# Reading a Helical Binder on a Uma2 Family Endonuclease, Edit by Edit

Two phenylalanines stand side by side on this target, greasy and aromatic, with acidic and basic residues close by. A binder that settles here has to satisfy both characters at once. The target is a Uma2 family endonuclease from Pseudonocardiaceae, and the binder is an 88-residue minibinder built from helices.

Target sequence: MTTARRLDGYTLDDWESLEPAEGHRVELVDGRFVVNAAPSVRRRRVADRLCRLLDDAVAPEGMEALTAVGVRIREGLAYIPDVVVATERVETTSVDVDTVALVAEVVSPSTKKTDRLEKPAAFAAAGVPACGTIVEQFFDEEYSRLRSGEGQAAGVRQVVSGVGRS

Starting design: SEEELRLLAESQIALEVVLRGVLDVGRKEGSAEQEFRIIMNIIEKIAKLSPEGREMYERAKEAAEKVPPEEALRRARELLFEVRRRLA

Predicted complex (target, then binder):
């Protein structure tokens, strides 16, 4: 970062002008840049599969599902969810939250509590109708469930954390 | 194999997110007809993995054309859950 720290924090324009190191994602949280490592192969695989299923469903309706698209939520706040469903075709590296119908985040045991709770809450507060979180550790629980043939997937409860509760 | 079961678990979790997310996506764009079409597109991709699933989809699509949009949507949601059970 060559830009001097601003008194009131970094802007969305500052964030969009970044050229982060390969393999890193930079989010803007209350005017501060937050640097994250690239997601694991498992996280990417789940996100890619989810994105494909969603895009197949929404593309005939003129919408689009994409992975790792930045979402501009408000001044000083932008996240890069693992999956986004946009209400129109995306031609840029980021989109306004007003054009987002769904976000999904695949998290690992190392993902901080704030990321698992605050990100879905921020999207729900911004009017995104569907917010979901998948926790990687529930894959072992889902595997056990599939072997037994009983119950519901543990990850399903994470999907509805923001539904109707905004 | 162990890896195959883990891939199936990943697929099932992704499907559950799709099932929940599809139910809400239509609210942003605002009609029962659009939500119905989105749900049926998901069902089409999943149910057609077998000849039985294909028949279920086609019968449900035909039957839905004969009822009001809200009833069609209710039936599509029910079919989506039935398809989910068959994948488990």
């Amino acid at each position: 970062m060559t830009t001097a720290r601003r008194l009131d924090g970094y802007t969305l324009d500052d964030w969009e002008s970044l050229e982060p190191a390969e393999g890193h994602r930079v989010e803007l949280v209350d005017g501060r840049f937050v640097v994250n490592a690239a997601p694991s192969v498992r996280r990417r695989r789940v996100a890619d599969r989810l994105c494909r299923l969603l895009d197949d469903a929404v593309a005939p309706e003129g919408m689009e599902a994409l992975t790792a698209v930045g979402v501009r939520i408000r001044e000083g706040l932008a996240y890069i969810p693992d999956v986004v469903v946009a209400t129109e075709r995306v031609e840029t590296t980021s989109v306004d939250v007003d054009t987002v119908a769904l976000v999904a985040e695949v998290v690992s045991p190392s993902t901080k509590k704030t990321d698992r709770l605050e990100k879905p809450a921020a999207f729900a507060a911004a009017g995104v109708p569907a917010c979901g979180t998948i926790v990687e550790q529930f894959f072992d629980e889902e595997y056990s469930r599939l072997r037994s043939g009983e119950g519901q997937a543990a990850g399903v409860r994470q999907v509805v954390s923001g539904v109707g509760r905004s | 194999s162990e890896e195959e079961l883990r891939l199936l678990a990943e697929s099932q979790i992704a499907l559950e997110v799709v099932l929940r997310g599809v139910l809400d996506v239509g609210r942003k764009e605002g009609s029962a007809e659009q939500e119905f079409r989105i749900i049926m597109n998901i069902i089409e991709k999943i149910a057609k993995l077998s000849p039985e699933g294909r028949e279920m989809y086609e019968r449900a699509k035909e039957a839905a054309e004969k009822v009001p949009p809200e009833e069609a949507l209710r039936r599509a949601r029910e079919l989506l859950f039935e398809v989910r059970r068959r994948l488990a």

The phenylalanines are F138 and F139 of the target. Near them in the modelled interface lie I134, E142, Y143 and R147, which face the binder's helix 1. Another part of the target's surface, with D56, A57 and E61, faces the binder's helix 2. In the starting design, I13 of the binder packs against I134, F138, F139 and E142, while R37 of the binder forms a salt bridge with E61.

The structures and the binding outcomes below are all calculated; none comes from an experiment. Whether any of these designs really binds is unknown. Each mutant is built from the best design so far and compared with it.

## 1. A9M

A9 sits on the binder's helix 1. What happens to predicted affinity when the substitution A9M swaps this small side chain for a long, flexible one?

Result: Predicted affinity is lower, so the starting design remains the best so far. A9 packs against E142 and Y143 of the target. With M9, the model no longer settles on a binding pose it can trust, so no new contacts can be read. A likely reason is size: methionine needs more room than alanine next to those two residues.

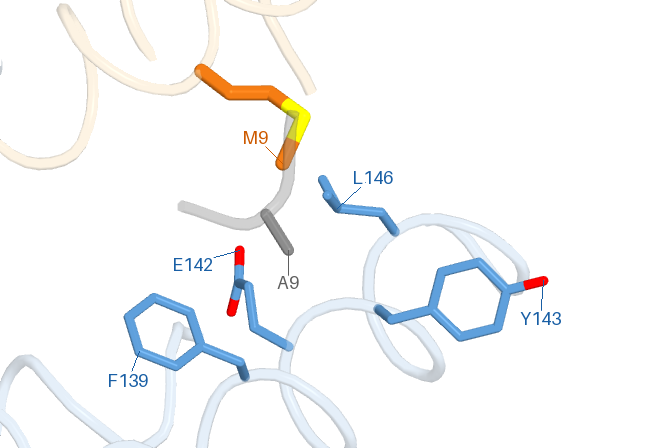
Close-up of A9M laid onto the earlier design's pose, with the old side chain in gray, the new one in orange and target residues F139, E142, Y143 and L146 in blue. Throughout, dashed lines are the polar contacts of just the one model drawn; the description keeps to bonds found in a majority of the models.

## 2. L7W, R20K and I42V

This mutant carries three substitutions: L7W and R20K on helix 1, and I42V on helix 2. Does the modelled interaction get stronger or weaker?

Result: It gets weaker, and none of the three is kept. Before the change, L7 has no steady contact with the target, R20 packs on V159, and I42 packs on A57. Afterwards the predicted placement is too uncertain to interpret. R20K keeps the positive charge and I42V keeps a nonpolar side chain, but the three were tested together, so the loss can't be assigned to any one of them.

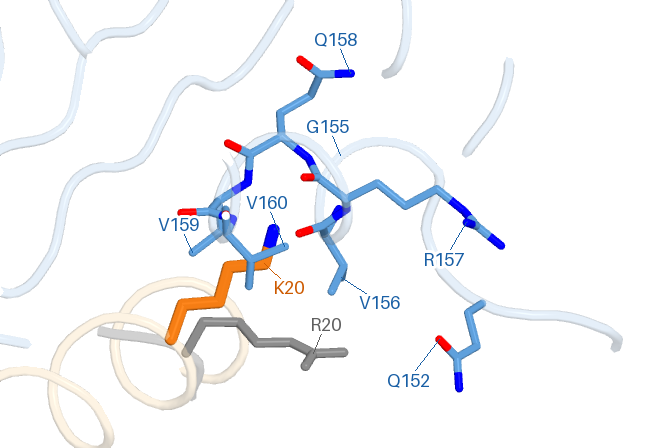
Close-up of R20K laid onto the earlier design's pose, with target residues Q152, G155, V156, R157, Q158, V159 and V160.

## 3. V22Y, N41R and R84K

Here the substitutions are V22Y on helix 1, N41R on helix 2 and R84K on helix 4. How does the mutant compare with the best design so far?

Result: There is a predicted gain, and all three substitutions carry forward in the new best design. N41 has a hydrogen bond to the backbone of the target's A57 and packs on that residue. R41 keeps both, and adds packing on P60 and a salt bridge with E61. Position 22 has only slight contact, first with L54 and then with V58, and K84 has no steady contact. The binder also shifts: I38 now packs on V58, while K28 loses its hydrogen bond to the backbone of D98 and E29 loses its packing on T87. Opposite charges meeting at E61 may help, though the trial doesn't separate N41R from its companions.

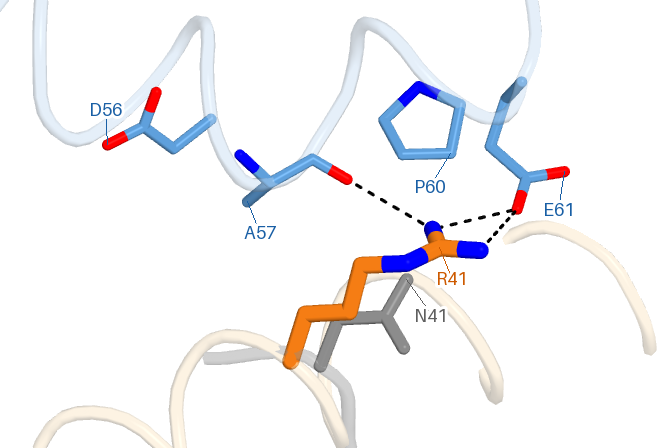
Close-up of N41R, with the old binder laid onto the new pose and target residues D56, A57, P60 and E61.

## 4. I13V

I13 lies midway along helix 1. The substitution I13V keeps the side chain nonpolar and branched but makes it slightly smaller. Is so modest a change felt?

Result: Yes, as a large predicted loss, and I13 stays. The isoleucine packs on I134, F138 and F139 of the target. With valine, the model finds no dependable pose. Valine offers less nonpolar surface to this greasy group, which may be part of the reason, although the size of the loss is striking for so small a trim.

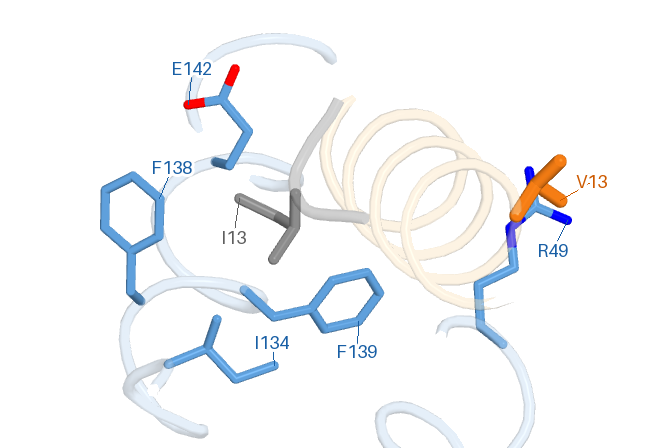
Close-up of I13V laid onto the earlier design's pose, with target residues R49, I134, F138, F139 and E142.

## 5. E10K

E10 is also on helix 1. The substitution E10K reverses its charge from negative to positive. Which sign does the prediction prefer?

Result: Predicted affinity is far lower with lysine, so E10 is retained. The glutamate packs on R49 and F139 of the target; the mutant gives no pose firm enough to show what K10 touches. The probable problem is charge, since lysine would bring a second positive group close to R49.

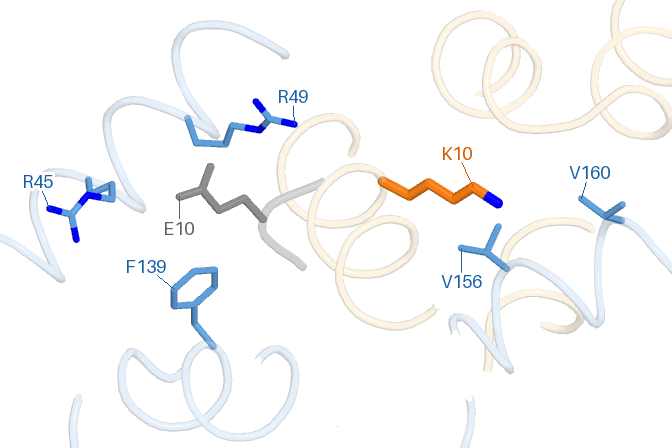
Close-up of E10K laid onto the earlier design's pose, with target residues R45, R49, F139, V156 and V160.

## 6. I38F

On helix 2, the substitution I38F replaces a branched nonpolar side chain with a larger aromatic one. Does the extra bulk strengthen the modelled interaction?

Result: No, the interaction gets much weaker, and I38 remains. In the best design so far, I38 packs on V58 and E61 of the target. Once phenylalanine replaces it, the model loses confidence in how the two proteins fit together. Both side chains are nonpolar, so the larger, flat ring may simply be the wrong size for this spot.

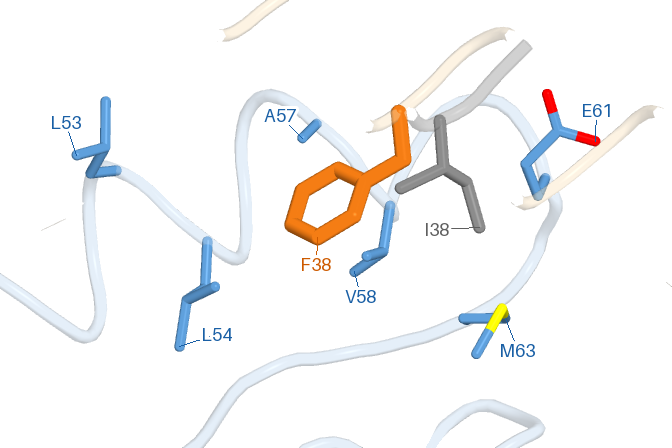
Close-up of I38F laid onto the earlier design's pose, with target residues L53, L54, A57, V58, E61 and M63.

## 7. L49F

L49 is further along helix 2 and has no steady contact with the target. What does the substitution L49F do?

Result: It brings a large predicted loss, and L49 is kept. No reliable pose emerges for the mutant. Because L49 wasn't touching the target steadily to begin with, the contacts don't explain this result.

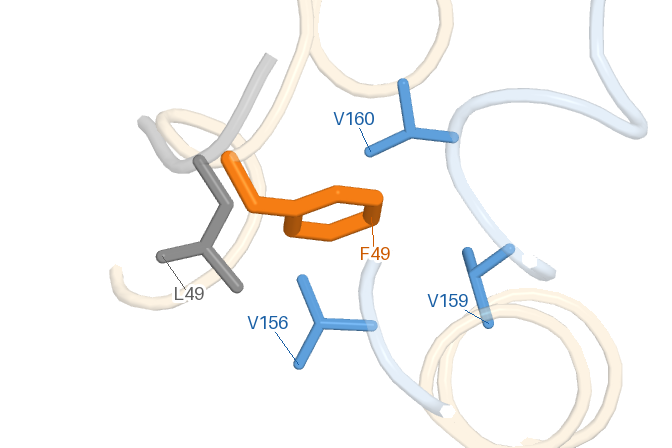
Close-up of L49F laid onto the earlier design's pose, with target residues V156, V159 and V160.

## 8. R41Q, K45R and E52D

Two of these substitutions, R41Q and K45R, are on helix 2, and E52D is on helix 3. R41Q removes a charge, while the other two preserve theirs. Is predicted affinity higher or lower?

Result: It is far lower, and all three are dropped. R41 has a hydrogen bond to the backbone of A57, packs on A57 and P60, and forms a salt bridge with E61. K45 packs on L53 and D56 and has a salt bridge with D56, while E52 has no steady target contact. The mutant's pose can't be trusted. Neutral glutamine can't form the salt bridge with E61, which may contribute, but the trial doesn't isolate R41Q.

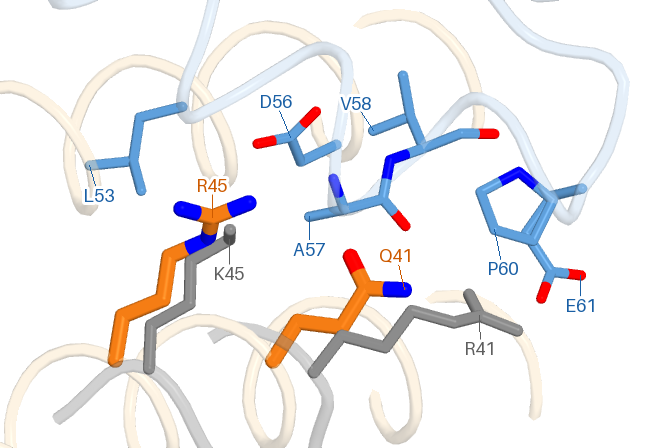
Close-up of R41Q and K45R laid onto the earlier design's pose, with target residues L53, D56, A57, V58, P60 and E61.

## 9. Q34R

Q34 sits near the start of helix 2. The substitution Q34R brings in a longer, positively charged side chain. Does the prediction move?

Result: Predicted affinity is higher, and Q34R joins the best design so far. Q34 packs on E61 of the target; R34 packs on both E61 and M63. The binder shifts as well, with E2 no longer packing on Y143 and K45 no longer packing on D56. The added contact with M63 may account for some of the gain.

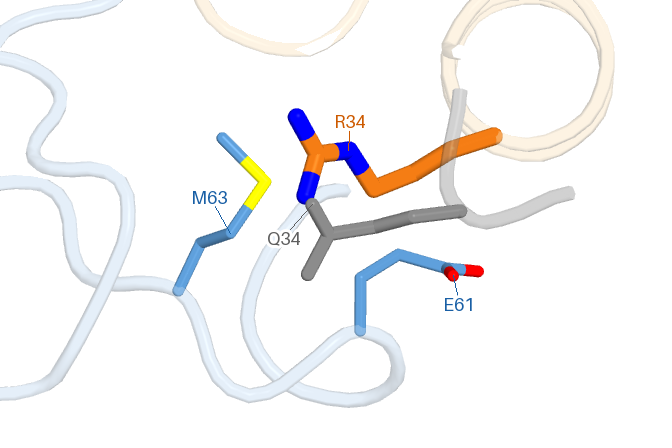
Close-up of Q34R, with target residues E61 and M63.

## 10. A9G, V17A and V25L

All three substitutions fall on helix 1. A9G and V17A shrink their side chains, while V25L enlarges one. Where does the balance land?

Result: On a large predicted loss, so A9, V17 and V25 all stay. A9 packs on E142 and Y143, but G9 has no steady contact. V17 packs on L102 and I134, whereas A17 keeps only a faint touch on I134. In the other direction, L25 gains packing on P129 and A130, and Y22 gains L102 as the pose moves. Lost nonpolar contact at the two trimmed positions may outweigh these gains, though the trial can't apportion the blame.

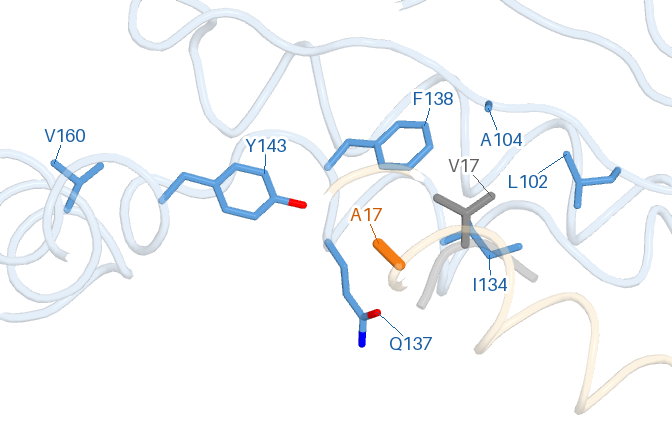
Close-up of V17A, with target residues L102, A104, I134, Q137, F138, Y143 and V160.

## 11. E2L

E2 is at the beginning of helix 1. The substitution E2L exchanges a negative charge for a nonpolar side chain. How does the mutant fare?

Result: The modelled interaction gets weaker, and E2 is kept. E2 has a hydrogen bond to Y143 and a salt bridge with R147 of the target. L2 has neither, only a marginal touch on Y143. The pose shifts and K45 regains packing on D56, but predicted affinity still falls. Leucine can't pair with a positive charge, which probably matters beside R147.

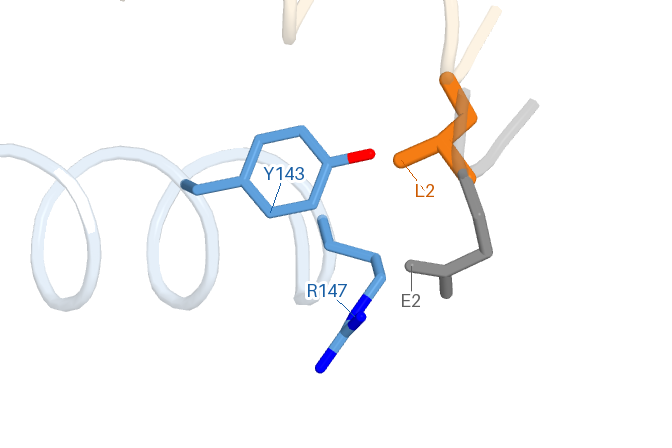
Close-up of E2L, with target residues Y143 and R147.

## 12. E35F

E35, on helix 2, has no steady contact with the target. The substitution E35F replaces its charge with an aromatic ring. What does the prediction make of it?

Result: It shows a large gain, and E35F becomes part of the best design so far. F35 packs on A101, P129 and A130 of the target. The pose also adjusts: Q12 gains a hydrogen bond to E142, I13 packs on E142 and V18 on L102, while E10 loses its packing on R49. A nonpolar ring suits these nonpolar neighbors better than a charge, which is the likeliest reason.

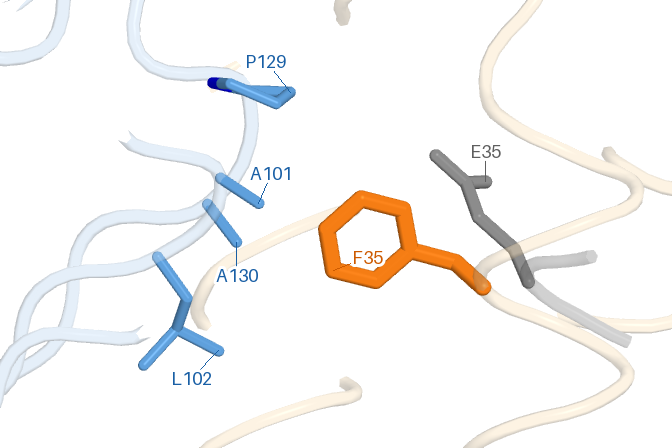
Close-up of E35F, with target residues A101, L102, P129 and A130.

## 13. V18D, R34I and K45N

This mutant combines V18D on helix 1 with R34I and K45N on helix 2. One substitution adds a negative charge, and two remove positive ones. Is there a predicted gain or a loss?

Result: A large loss, and none of the three is adopted. V18 packs on L102; R34 packs on E61 and M63 and has a salt bridge with E61; K45 has a salt bridge with D56. The model offers no convincing pose for the mutant. Placing a charge near L102 and removing positive charges near acidic residues could both hurt, but their shares can't be told apart.

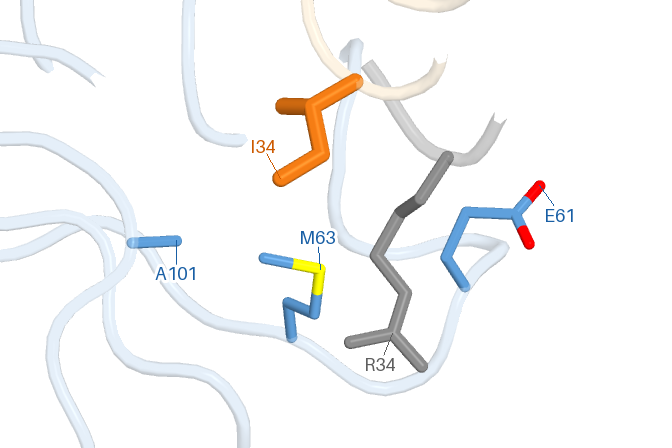
Close-up of R34I, with target residues E61, M63 and A101.

## 14. R6S, R27L and R37E

Three arginines change together: R6S on helix 1, R27L in the loop after it and R37E on helix 2. What becomes of predicted affinity?

Result: It drops a long way, and all three arginines stay. R6 forms a salt bridge with D140 and packs on Y143. R27 has a hydrogen bond to the backbone of A124, and R37 both packs on E61 and forms a salt bridge with it. The mutant's binding mode is left unresolved. Losing positive charge opposite D140 and E61 is a plausible cause, yet no single substitution can be singled out.

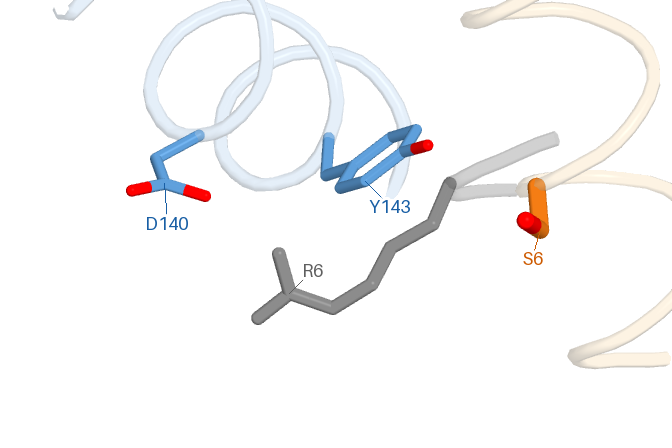
Close-up of R6S, with target residues D140 and Y143.

## 15. R34E

R34 returns, this time alone. The substitution R34E reverses its charge on helix 2. Does the sign matter here?

Result: Hardly, since predicted affinity is about the same, and the best design so far keeps R34. The arginine packs on E61 and M63 and has a salt bridge with E61. E34 still packs on both but places like charge close to E61, and A88 loses its packing on R145. The surviving contacts may offset the less favorable charge.

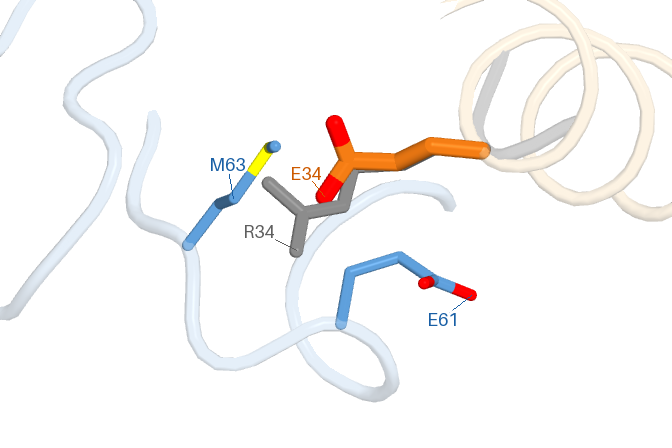
Close-up of R34E, with target residues E61 and M63.

## What this target wants from a binder

The overall best is the design carrying V22Y, N41R, R84K, Q34R and E35F, with a large predicted gain over the start.

Final design: SEEELRLLAESQIALEVVLRGYLDVGRKEGSAERFFRIIMRIIEKIAKLSPEGREMYERAKEAAEKVPPEEALRRARELLFEVKRRLA

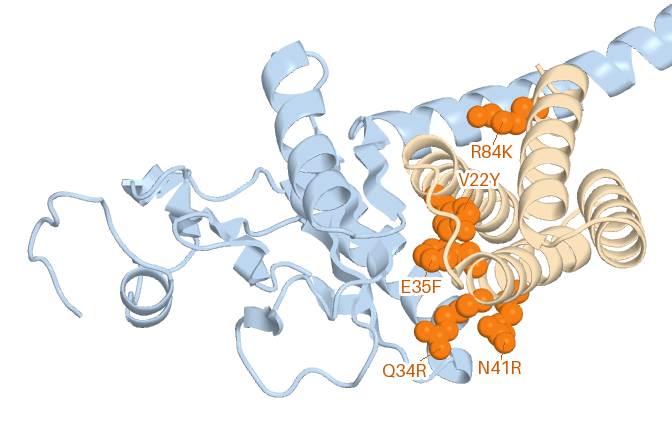
The whole final complex, with the target in pale blue, the binder in pale orange and the side chains that differ from the start as orange spheres.

On helix 1, the predictions favor isoleucine at position 13, against I134, F138 and F139; even valine there costs a great deal. They favor glutamate at position 2, near Y143 and R147, and at position 10, near R49. Position 9 looks best small: methionine alone is worse, and glycine is worse in company with other changes.

On helix 2, the clearest single gain is phenylalanine at position 35, against A101, P129 and A130. Position 38 favors isoleucine over phenylalanine, so an aromatic ring helps only where it fits. At position 34, arginine improves on glutamine but glutamate does about as well, so contact with E61 and M63 seems to matter more than charge.

Other lessons are less certain because edits came together. Arginine at 41 and 37, near E61, arginine at 6, near D140, and lysine at 45, near D56, all look worth keeping, as do the nonpolar valines at 17 and 18. What the predictions advise against is trimming I13, putting positive charge beside R49, or giving up the charged partner of R147. L49 adds a caution: a residue without steady target contact can still be costly to change.